An antibody Fv against a bacterial UVR domain-containing protein

The surface this antibody covers is a short stretch of a bacterial UVR domain-containing protein, running from the end of one helix through a loop into the next helix. Acidic side chains lie there among hydrophobic ones. All structures here are models, and computation, not measurement, decides whether a change strengthens, weakens or maintains binding.

The target sequence, possibly a single domain of the protein: MIKTMADSLLLLQLEKEIALLLLDKLEDLEITPERAAQIARFILHSLPDGINDEQISAIIPKLDDTFTELSGIVHQHLVCYEQKNKEITLDNVRELMQQKNFQQASELMKKYLEKKI

The starting heavy and light chains: VH: DVQLQESGPSLVKPSQTLSLTCSVTGDSVSRHLWSWIRKFPGNRLEYMGFVKSDGSTYYNPSLKSRISITRDTSKNQYYLDLNSVTTEDTATYYCANLPRAYWGQGTLVTVSA VL: DIVLTQSPATLSVTPGNSVSLSCRASQSVGKLLHWYQQKSHESPRLLIKYVSESLSGIPSRFSGSGSGTDFTLSINSVETEDFGMYFCQQGEKRPGTFGGGTKLEIK

Here is the predicted structure of the unmutated complex.
Amino acid sequence: MIKTMADSLLLLQLEKEIALLLLDKLEDLEITPERAAQIARFILHSLPDGINDEQISAIIPKLDDTFTELSGIVHQHLVCYEQKNKEITLDNVRELMQQKNFQQASELMKKYLEKKI
Amino acid sequence: DVQLQESGPSLVKPSQTLSLTCSVTGDSVSRHLWSWIRKFPGNRLEYMGFVKSDGSTYYNPSLKSRISITRDTSKNQYYLDLNSVTTEDTATYYCANLPRAYWGQGTLVTVSA
Amino acid sequence: DIVLTQSPATLSVTPGNSVSLSCRASQSVGKLLHWYQQKSHESPRLLIKYVSESLSGIPSRFSGSGSGTDFTLSINSVETEDFGMYFCQQGEKRPGTFGGGTKLEIK
């Protein structure tokens, strides 16, 4: 197993956003230091080193089930994830249509729309 | 030792903008979270909002359309602008850093014709 | 907004006696309840954070207790410099609301 020197950019950004959230709350007396430490430990356990972006995306929707303080971050990431999936799907559909592969393009769009429901 | 000092007009006419300055010594406004809080006649305190180290802000929703909090790191000051004031905005205004327990002395602003 | 109700509105006490000031929240604020003192012609002063954690320099006669929705600030053997207003503040939900205050005055 080759050890990578770079972790997921999604993981690094998520951890930074959570750290800044906790610092903001501490500065305004909106979280105890004990609770902030609990959230930090929970995040390190839930999102261990070496986790990939697909695994991270599957975990993000559940993070605020345990700590409601994370709900804003979870919501923002879900909105961004949905938008990126839409754009990727539309790009793939466009490419398939340009190749005149209309059956596969229709099937891809149907699959995307089923996930939205 | 950190000190905060409010300054600005003591009398503002209705419909005008109330503008206050908080001068900070002993620390930098580019660090930490800097708040505005006001005390109405009758001793009711209201948390108005803050500006953070990265320049982003939070505003009490009751004031969101009227309030602006900004800073000037070169002067080591941060500011309150409250638009379209009425007599109900008459209060003593405080700048503060809550977790470190630093407050300005407060400045009374009267809104009257 | 979370409403904090302080009682009594005014508390008259002879120096040397002990008092308790009440703060009740309209919903649970956990341990995110803080107490301030404001003497005449002064700014508020944070006395106690997180229900019971006294700030440096606060006399030991001040103590806080409670959890959830019911909180108490106790002052054992009130001194003349203790007279003034006392406010609670919650940090659970923005905006961080304050109670209406209790005036502590000489009897």
């Amino acid at each position: 197993m080759i050890k990578t020197m770079a972790d997921s950019l999604l993981l690094l950004q998520l951890e930074k956003e959570i750290a800044l959230l906790l610092l903001d709350k501490l500065e305004d007396l909106e979280i105890t230091p004990e609770r902030a430490a609990q959230i930090a430990r929970f995040i390190l356990h839930s999102l261990p080193d070496g986790i990939n972006d697909e695994q991270i995306s599957a975990i993000i929707p559940k993070l605020d089930d345990t700590f409601t303080e994370l709900s804003g971050i979870v919501h923002q990431h879900l909105v961004c994830y949905e938008q990126k999936n839409k754009e990727i799907t539309l790009d793939n559909v466009r490419e398939l249509m340009q190749q005149k592969n209309f059956q596969q393009a229709s099937e891809l769009m149907k699959k995307y729309l089923e996930k939205k429901i | 030792d950190v000190q905060l000092q409010e300054s600005g007009p003591s009398l503002v006419k209705p419909s005008q903008t109330l503008s206050l300055t908080c001068s900070v010594t002993g620390d930098s406004v580019s660090r930490h979270l800097w708040s505005w809080i006001r005390k109405f006649p009758g001793n009711r305190l209201e948390y108005m909002g803050f500006v953070k180290s990265d320049g982003s802000t939070y505003y009490n929703p009751s004031l969101k359309s009227r309030i602006s909090i900004t800073r000037d790191t070169s002067k080591n000051q941060y500011y309150l602008d409250l638009n379209s004031v009425t007599t109900e905005d008459t209060a003593t205004y405080y700048c503060a850093n809550l977790p470190r327990a630093y407050w300005g002395q407060g400045t009374l602003v009267t809104v009257s014709a | 907004d979370i409403v904090l109700t302080q009682s009594p509105a005014t508390l008259s006490v002879t120096p040397g006696n002990s008092v308790s000031l009440s703060c009740r929240a309209s919903q649970s604020v956990g341990k995110l309840l803080h107490w301030y003192q404001q003497k005449s012609h002064e700014s508020p002063r944070l006395l106690i954070k997180y229900v019971s954690e006294s700030l440096s320099g606060i006399p030991s006669r001040f103590s806080g207790s409670g959890s959830g929705t019911d909180f108490t600030l106790s002052i054992n053997s009130v001194e003349t410099e203790d007279f003034g207003m006392y406010f609670c503040q919650q940090g659970e939900k923005r905006p961080g609301t304050f109670g209406g205050g209790t005036k502590l005055e000489i009897k």

Numbering is sequential along each chain. Antibody residues are labelled heavy or light, and all others belong to the target. At the start, the heavy chain faces the acidic helix end at D24, E27 and D28, while the light chain covers the loop from L29 to T32 and reaches P33. Each mutant is compared with the baseline, the best design up to that point.

Light H34L, in CDR-L1, has a strongly negative predicted effect. The histidine lies against L29 and hydrogen-bonds to its backbone. Leucine's side chain cannot make that bond, which may explain the drop, but the mutant's placement is too uncertain to tell.

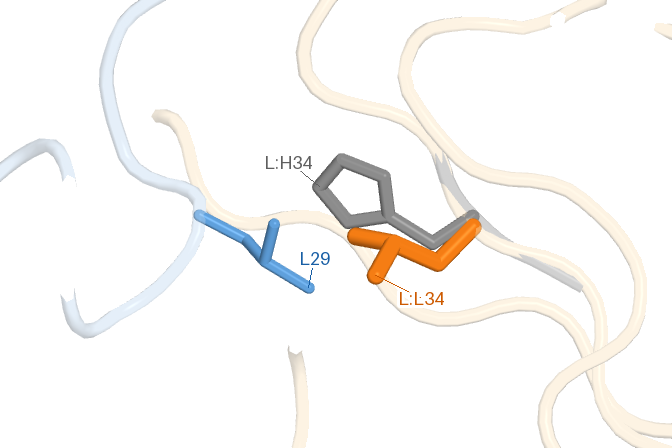
Light H34L overlaid on the baseline pose near L29, with the old side chain gray, the new one orange and the target's residues blue. Only one of the repeated predictions is pictured each time, with dashes for its possible hydrogen bonds; some don't hold up in repeat predictions, and the text doesn't count them.

With light Y50N, in CDR-L2, the design ranks lower. The tyrosine spreads across L29, I31, T32 and P33 and hydrogen-bonds to the I31 backbone. No reliable pose emerges for asparagine, which is probably too small to cover the same surface.

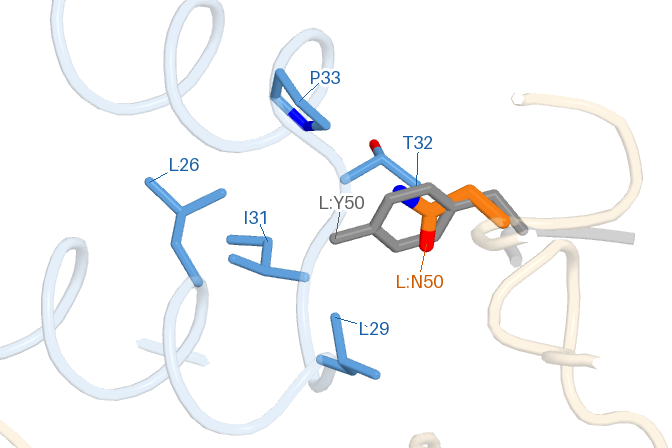
Light Y50N with target residues L26, L29, I31, T32 and P33.

The light R94M mutant ranks far lower. This CDR-L3 arginine rests against E30 and forms a salt bridge with it. Methionine is long but uncharged, so losing the ion pair is a plausible cause, although the modelling cannot place this mutant with confidence.

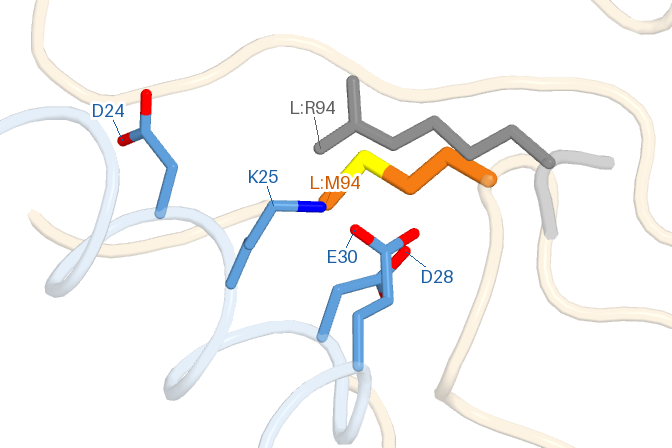
Light R94M overlaid on the baseline pose near D24, K25, D28 and E30.

For light G91K, also in CDR-L3, the predicted effect is positive. Glycine only grazes L29 and E30, whereas lysine lies along D28, L29 and E30 and forms a salt bridge with D28. Filling that space and pairing with an acid apparently outweighs the loss of packing between heavy Y47 and D28. This mutant becomes the baseline.

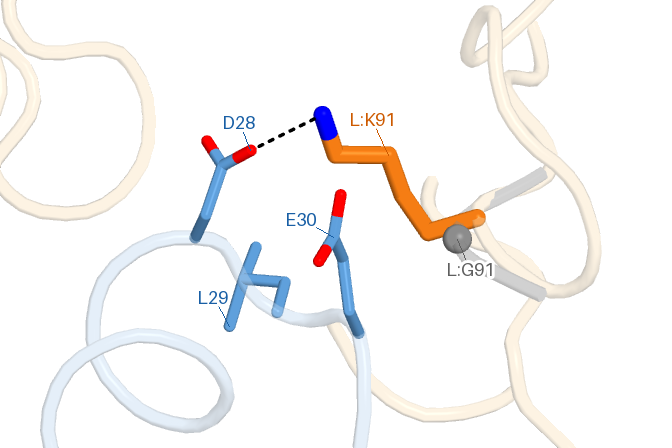
Light G91K with target residues D28, L29 and E30.

Heavy P99Y, in CDR-H3, leaves the ranking about level. Proline touches E27, D28 and L29. Tyrosine keeps only E27 of these but adds a backbone-to-backbone hydrogen bond with it, and heavy F50 settles against D28. The gains and losses seem to cancel, and proline stays.

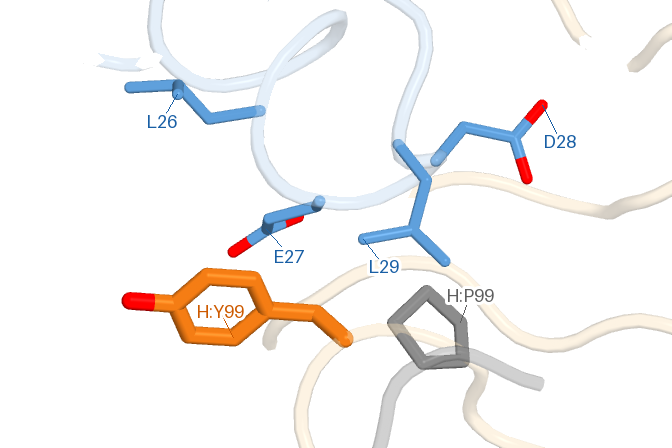
Heavy P99Y with target residues L26, E27, D28 and L29.

Light L32A, in CDR-L1, ranks far below the baseline. Leucine sits against E30 and I31, while alanine merely brushes L29 and E30. Heavy F50 gains contact with D28, but heavy H32 loses its hydrogen bond to E27 and light Y50 loses P33. This suggests that the leucine helps seat the wider interface.

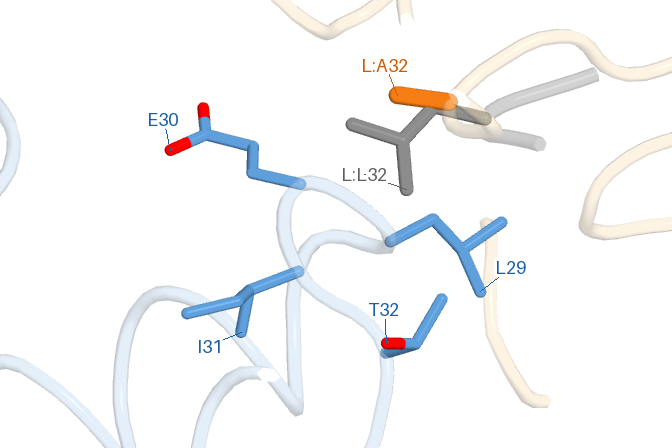
Light L32A with target residues L29, E30, I31 and T32.

At the same position, the predicted effect of light L32M is negative. Methionine retains E30 and I31 and reaches T32 as well, so the contacts do not explain the decline. Perhaps a branched, less flexible side chain fits better.

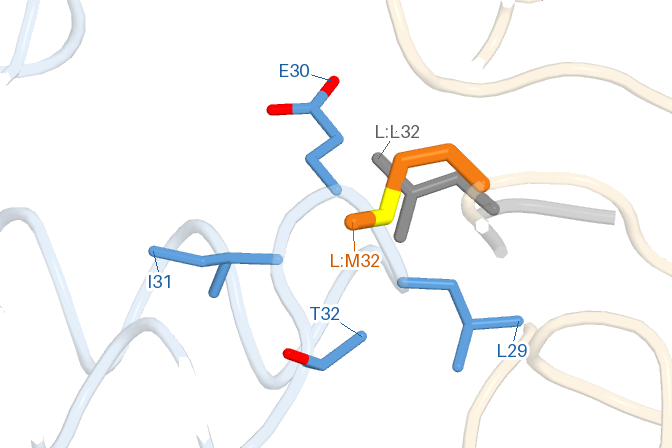
Light L32M with target residues L29, E30, I31 and T32.

Heavy F50L, in CDR-H2, is predicted to be roughly neutral. Both side chains have only a glancing contact with D28, so little seems to depend on the ring. Elsewhere, heavy L33 gains contact with D24 as heavy K52 loses its salt bridge to it. The change is not kept.

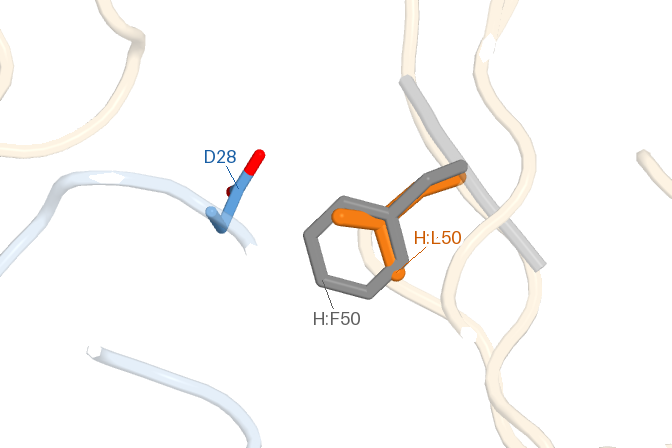
Heavy F50L with target residue D28.

Light Y50D sends the design far down the ranking. The mutant cannot be positioned reliably, leaving chemistry as the guide. Like asparagine, aspartate lacks the ring that covers L29 and I31 through P33. It also brings negative charge toward an acidic surface, a likely further cost.

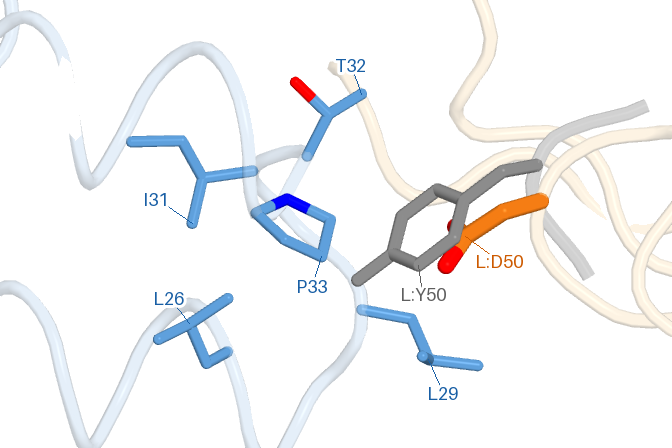
Light Y50D overlaid on the baseline pose near L26, L29, I31, T32 and P33.

The predicted effect of light K91S is strongly negative. Serine still touches L29 and E30, but gives up the contact and salt bridge with D28. It hydrogen-bonds to the L29 backbone, while light H34 stops doing so. Even a new salt bridge from heavy R100 to E27 does not compensate. Taken with glycine, this suggests that the position needs lysine's reach and charge.

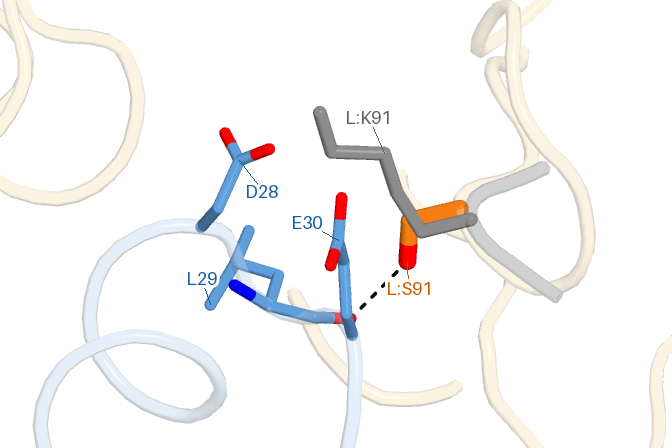
Light K91S with target residues D28, L29 and E30.

Heavy L33V, in CDR-H1, ranks lower. Leucine lies against E27 and D28, but the shorter valine only skims D28. Reach seems to matter, since even acidic residues offer carbon atoms for a hydrophobic side chain to rest on.

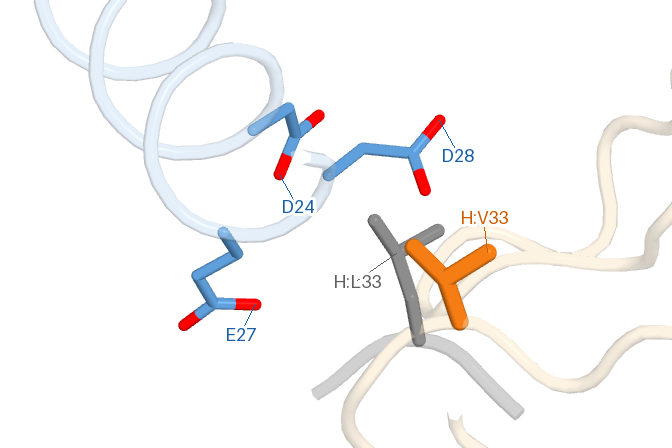
Heavy L33V with target residues D24, E27 and D28.

Light L32H has a large negative predicted effect. Histidine keeps E30 and I31, adds T32, and hydrogen-bonds to the backbone of E30 and T32, while light K91 gains a bond to the D28 backbone. However, light R94 now lies near the positively charged K25. That repulsion, or partial burial of a polar ring, may be the cost. As with methionine, extra contacts do not ensure a higher rank.

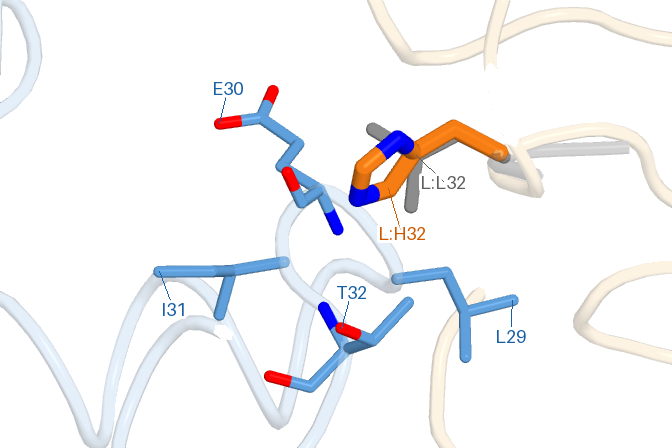
Light L32H with target residues L29, E30, I31 and T32.

The light Y50H mutant ranks below the baseline. Histidine preserves the hydrogen bond to the I31 backbone and the contact with T32, but loses the packing against L29, I31 and P33. Together with asparagine and aspartate, it implies that tyrosine's broad coverage matters beyond its hydrogen bond.

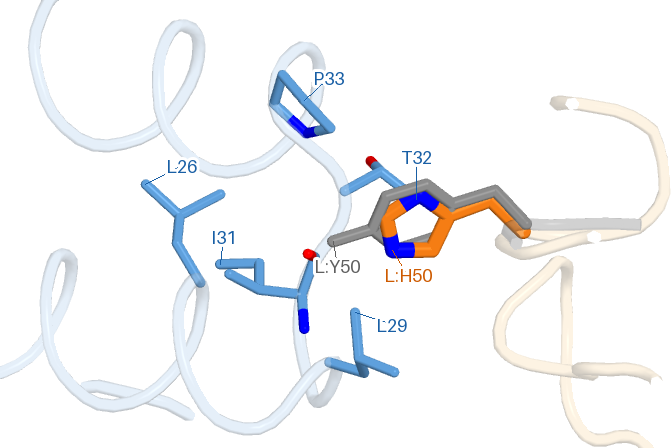
Light Y50H with target residues L26, L29, I31, T32 and P33.

With heavy P99G, the design ranks higher. Proline's packing against E27, D28 and L29 gives way to a backbone-to-backbone hydrogen bond with E27. Meanwhile heavy Y47 regains D28, heavy L98 meets L29 and heavy R100 lies against E27. Tyrosine also made a backbone bond without a net gain, so glycine's advantage probably includes letting its neighbours approach. This mutant is the new baseline.

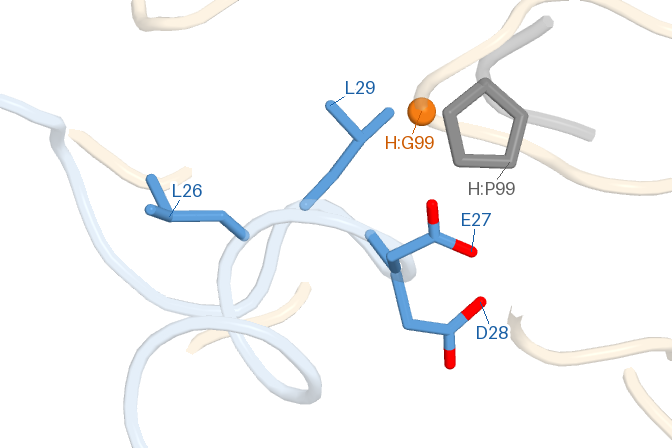
Heavy P99G with target residues L26, E27, D28 and L29.

For heavy G99T, the predicted effect is negative. Threonine touches E27 and hydrogen-bonds to its backbone, and light R94 gains packing against E30. Yet heavy H32, Y47 and L98 lose their packing against E27, D28 and L29 respectively, and light E53 comes close to the similarly charged E34. A side chain here seems to hinder the fit around it, so glycine remains.

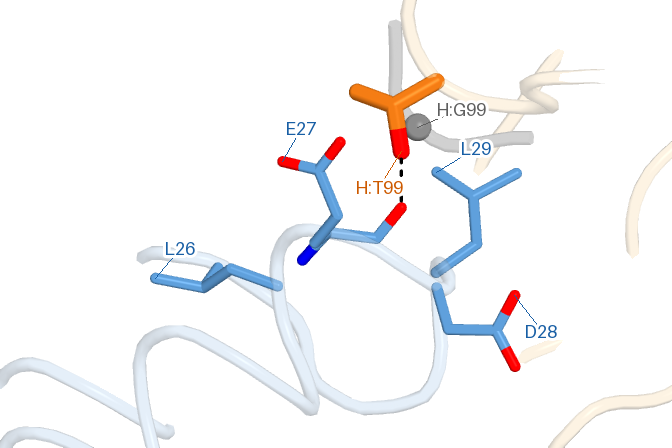
Heavy G99T with target residues L26, E27, D28 and L29.

The best design overall carries light G91K and heavy P99G. It ranks far higher than the start, and its predicted interface is moderately confident.

Its sequences: VH: DVQLQESGPSLVKPSQTLSLTCSVTGDSVSRHLWSWIRKFPGNRLEYMGFVKSDGSTYYNPSLKSRISITRDTSKNQYYLDLNSVTTEDTATYYCANLGRAYWGQGTLVTVSA VL: DIVLTQSPATLSVTPGNSVSLSCRASQSVGKLLHWYQQKSHESPRLLIKYVSESLSGIPSRFSGSGSGTDFTLSINSVETEDFGMYFCQQKEKRPGTFGGGTKLEIK

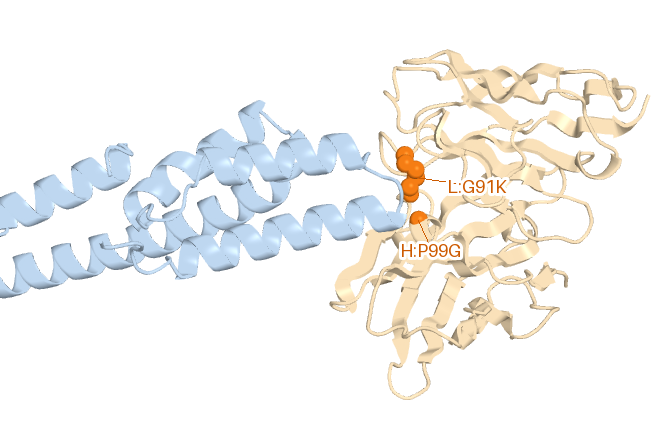
The whole final complex, with the target pale blue, the binder pale orange and the side chains that differ from the start shown as orange spheres.

Against this target, the predictions favor long, positively charged side chains facing the acids. In the final model, light K91 pairs with D28 and E30, and light R94 pairs with E30 despite lying near K25. Heavy K52 and R100 meet D24 and E27, though neither was changed directly. Along the loop, the predictions favor side chains that combine packing with a hydrogen bond to the target's backbone: light H34 at L29 and the broad ring of light Y50 at I31.

Leucine is preferred at light 32 and heavy 33, and glycine at heavy 99, where the backbone engages E27. Heavy 50 tolerates either phenylalanine or leucine. The changes to avoid are those that remove the positive charge at light 91 or 94, shorten the leucines, put a longer or polar residue at light 32, swap light H34 for a purely hydrophobic residue, or replace light Y50 with something smaller, especially an acid.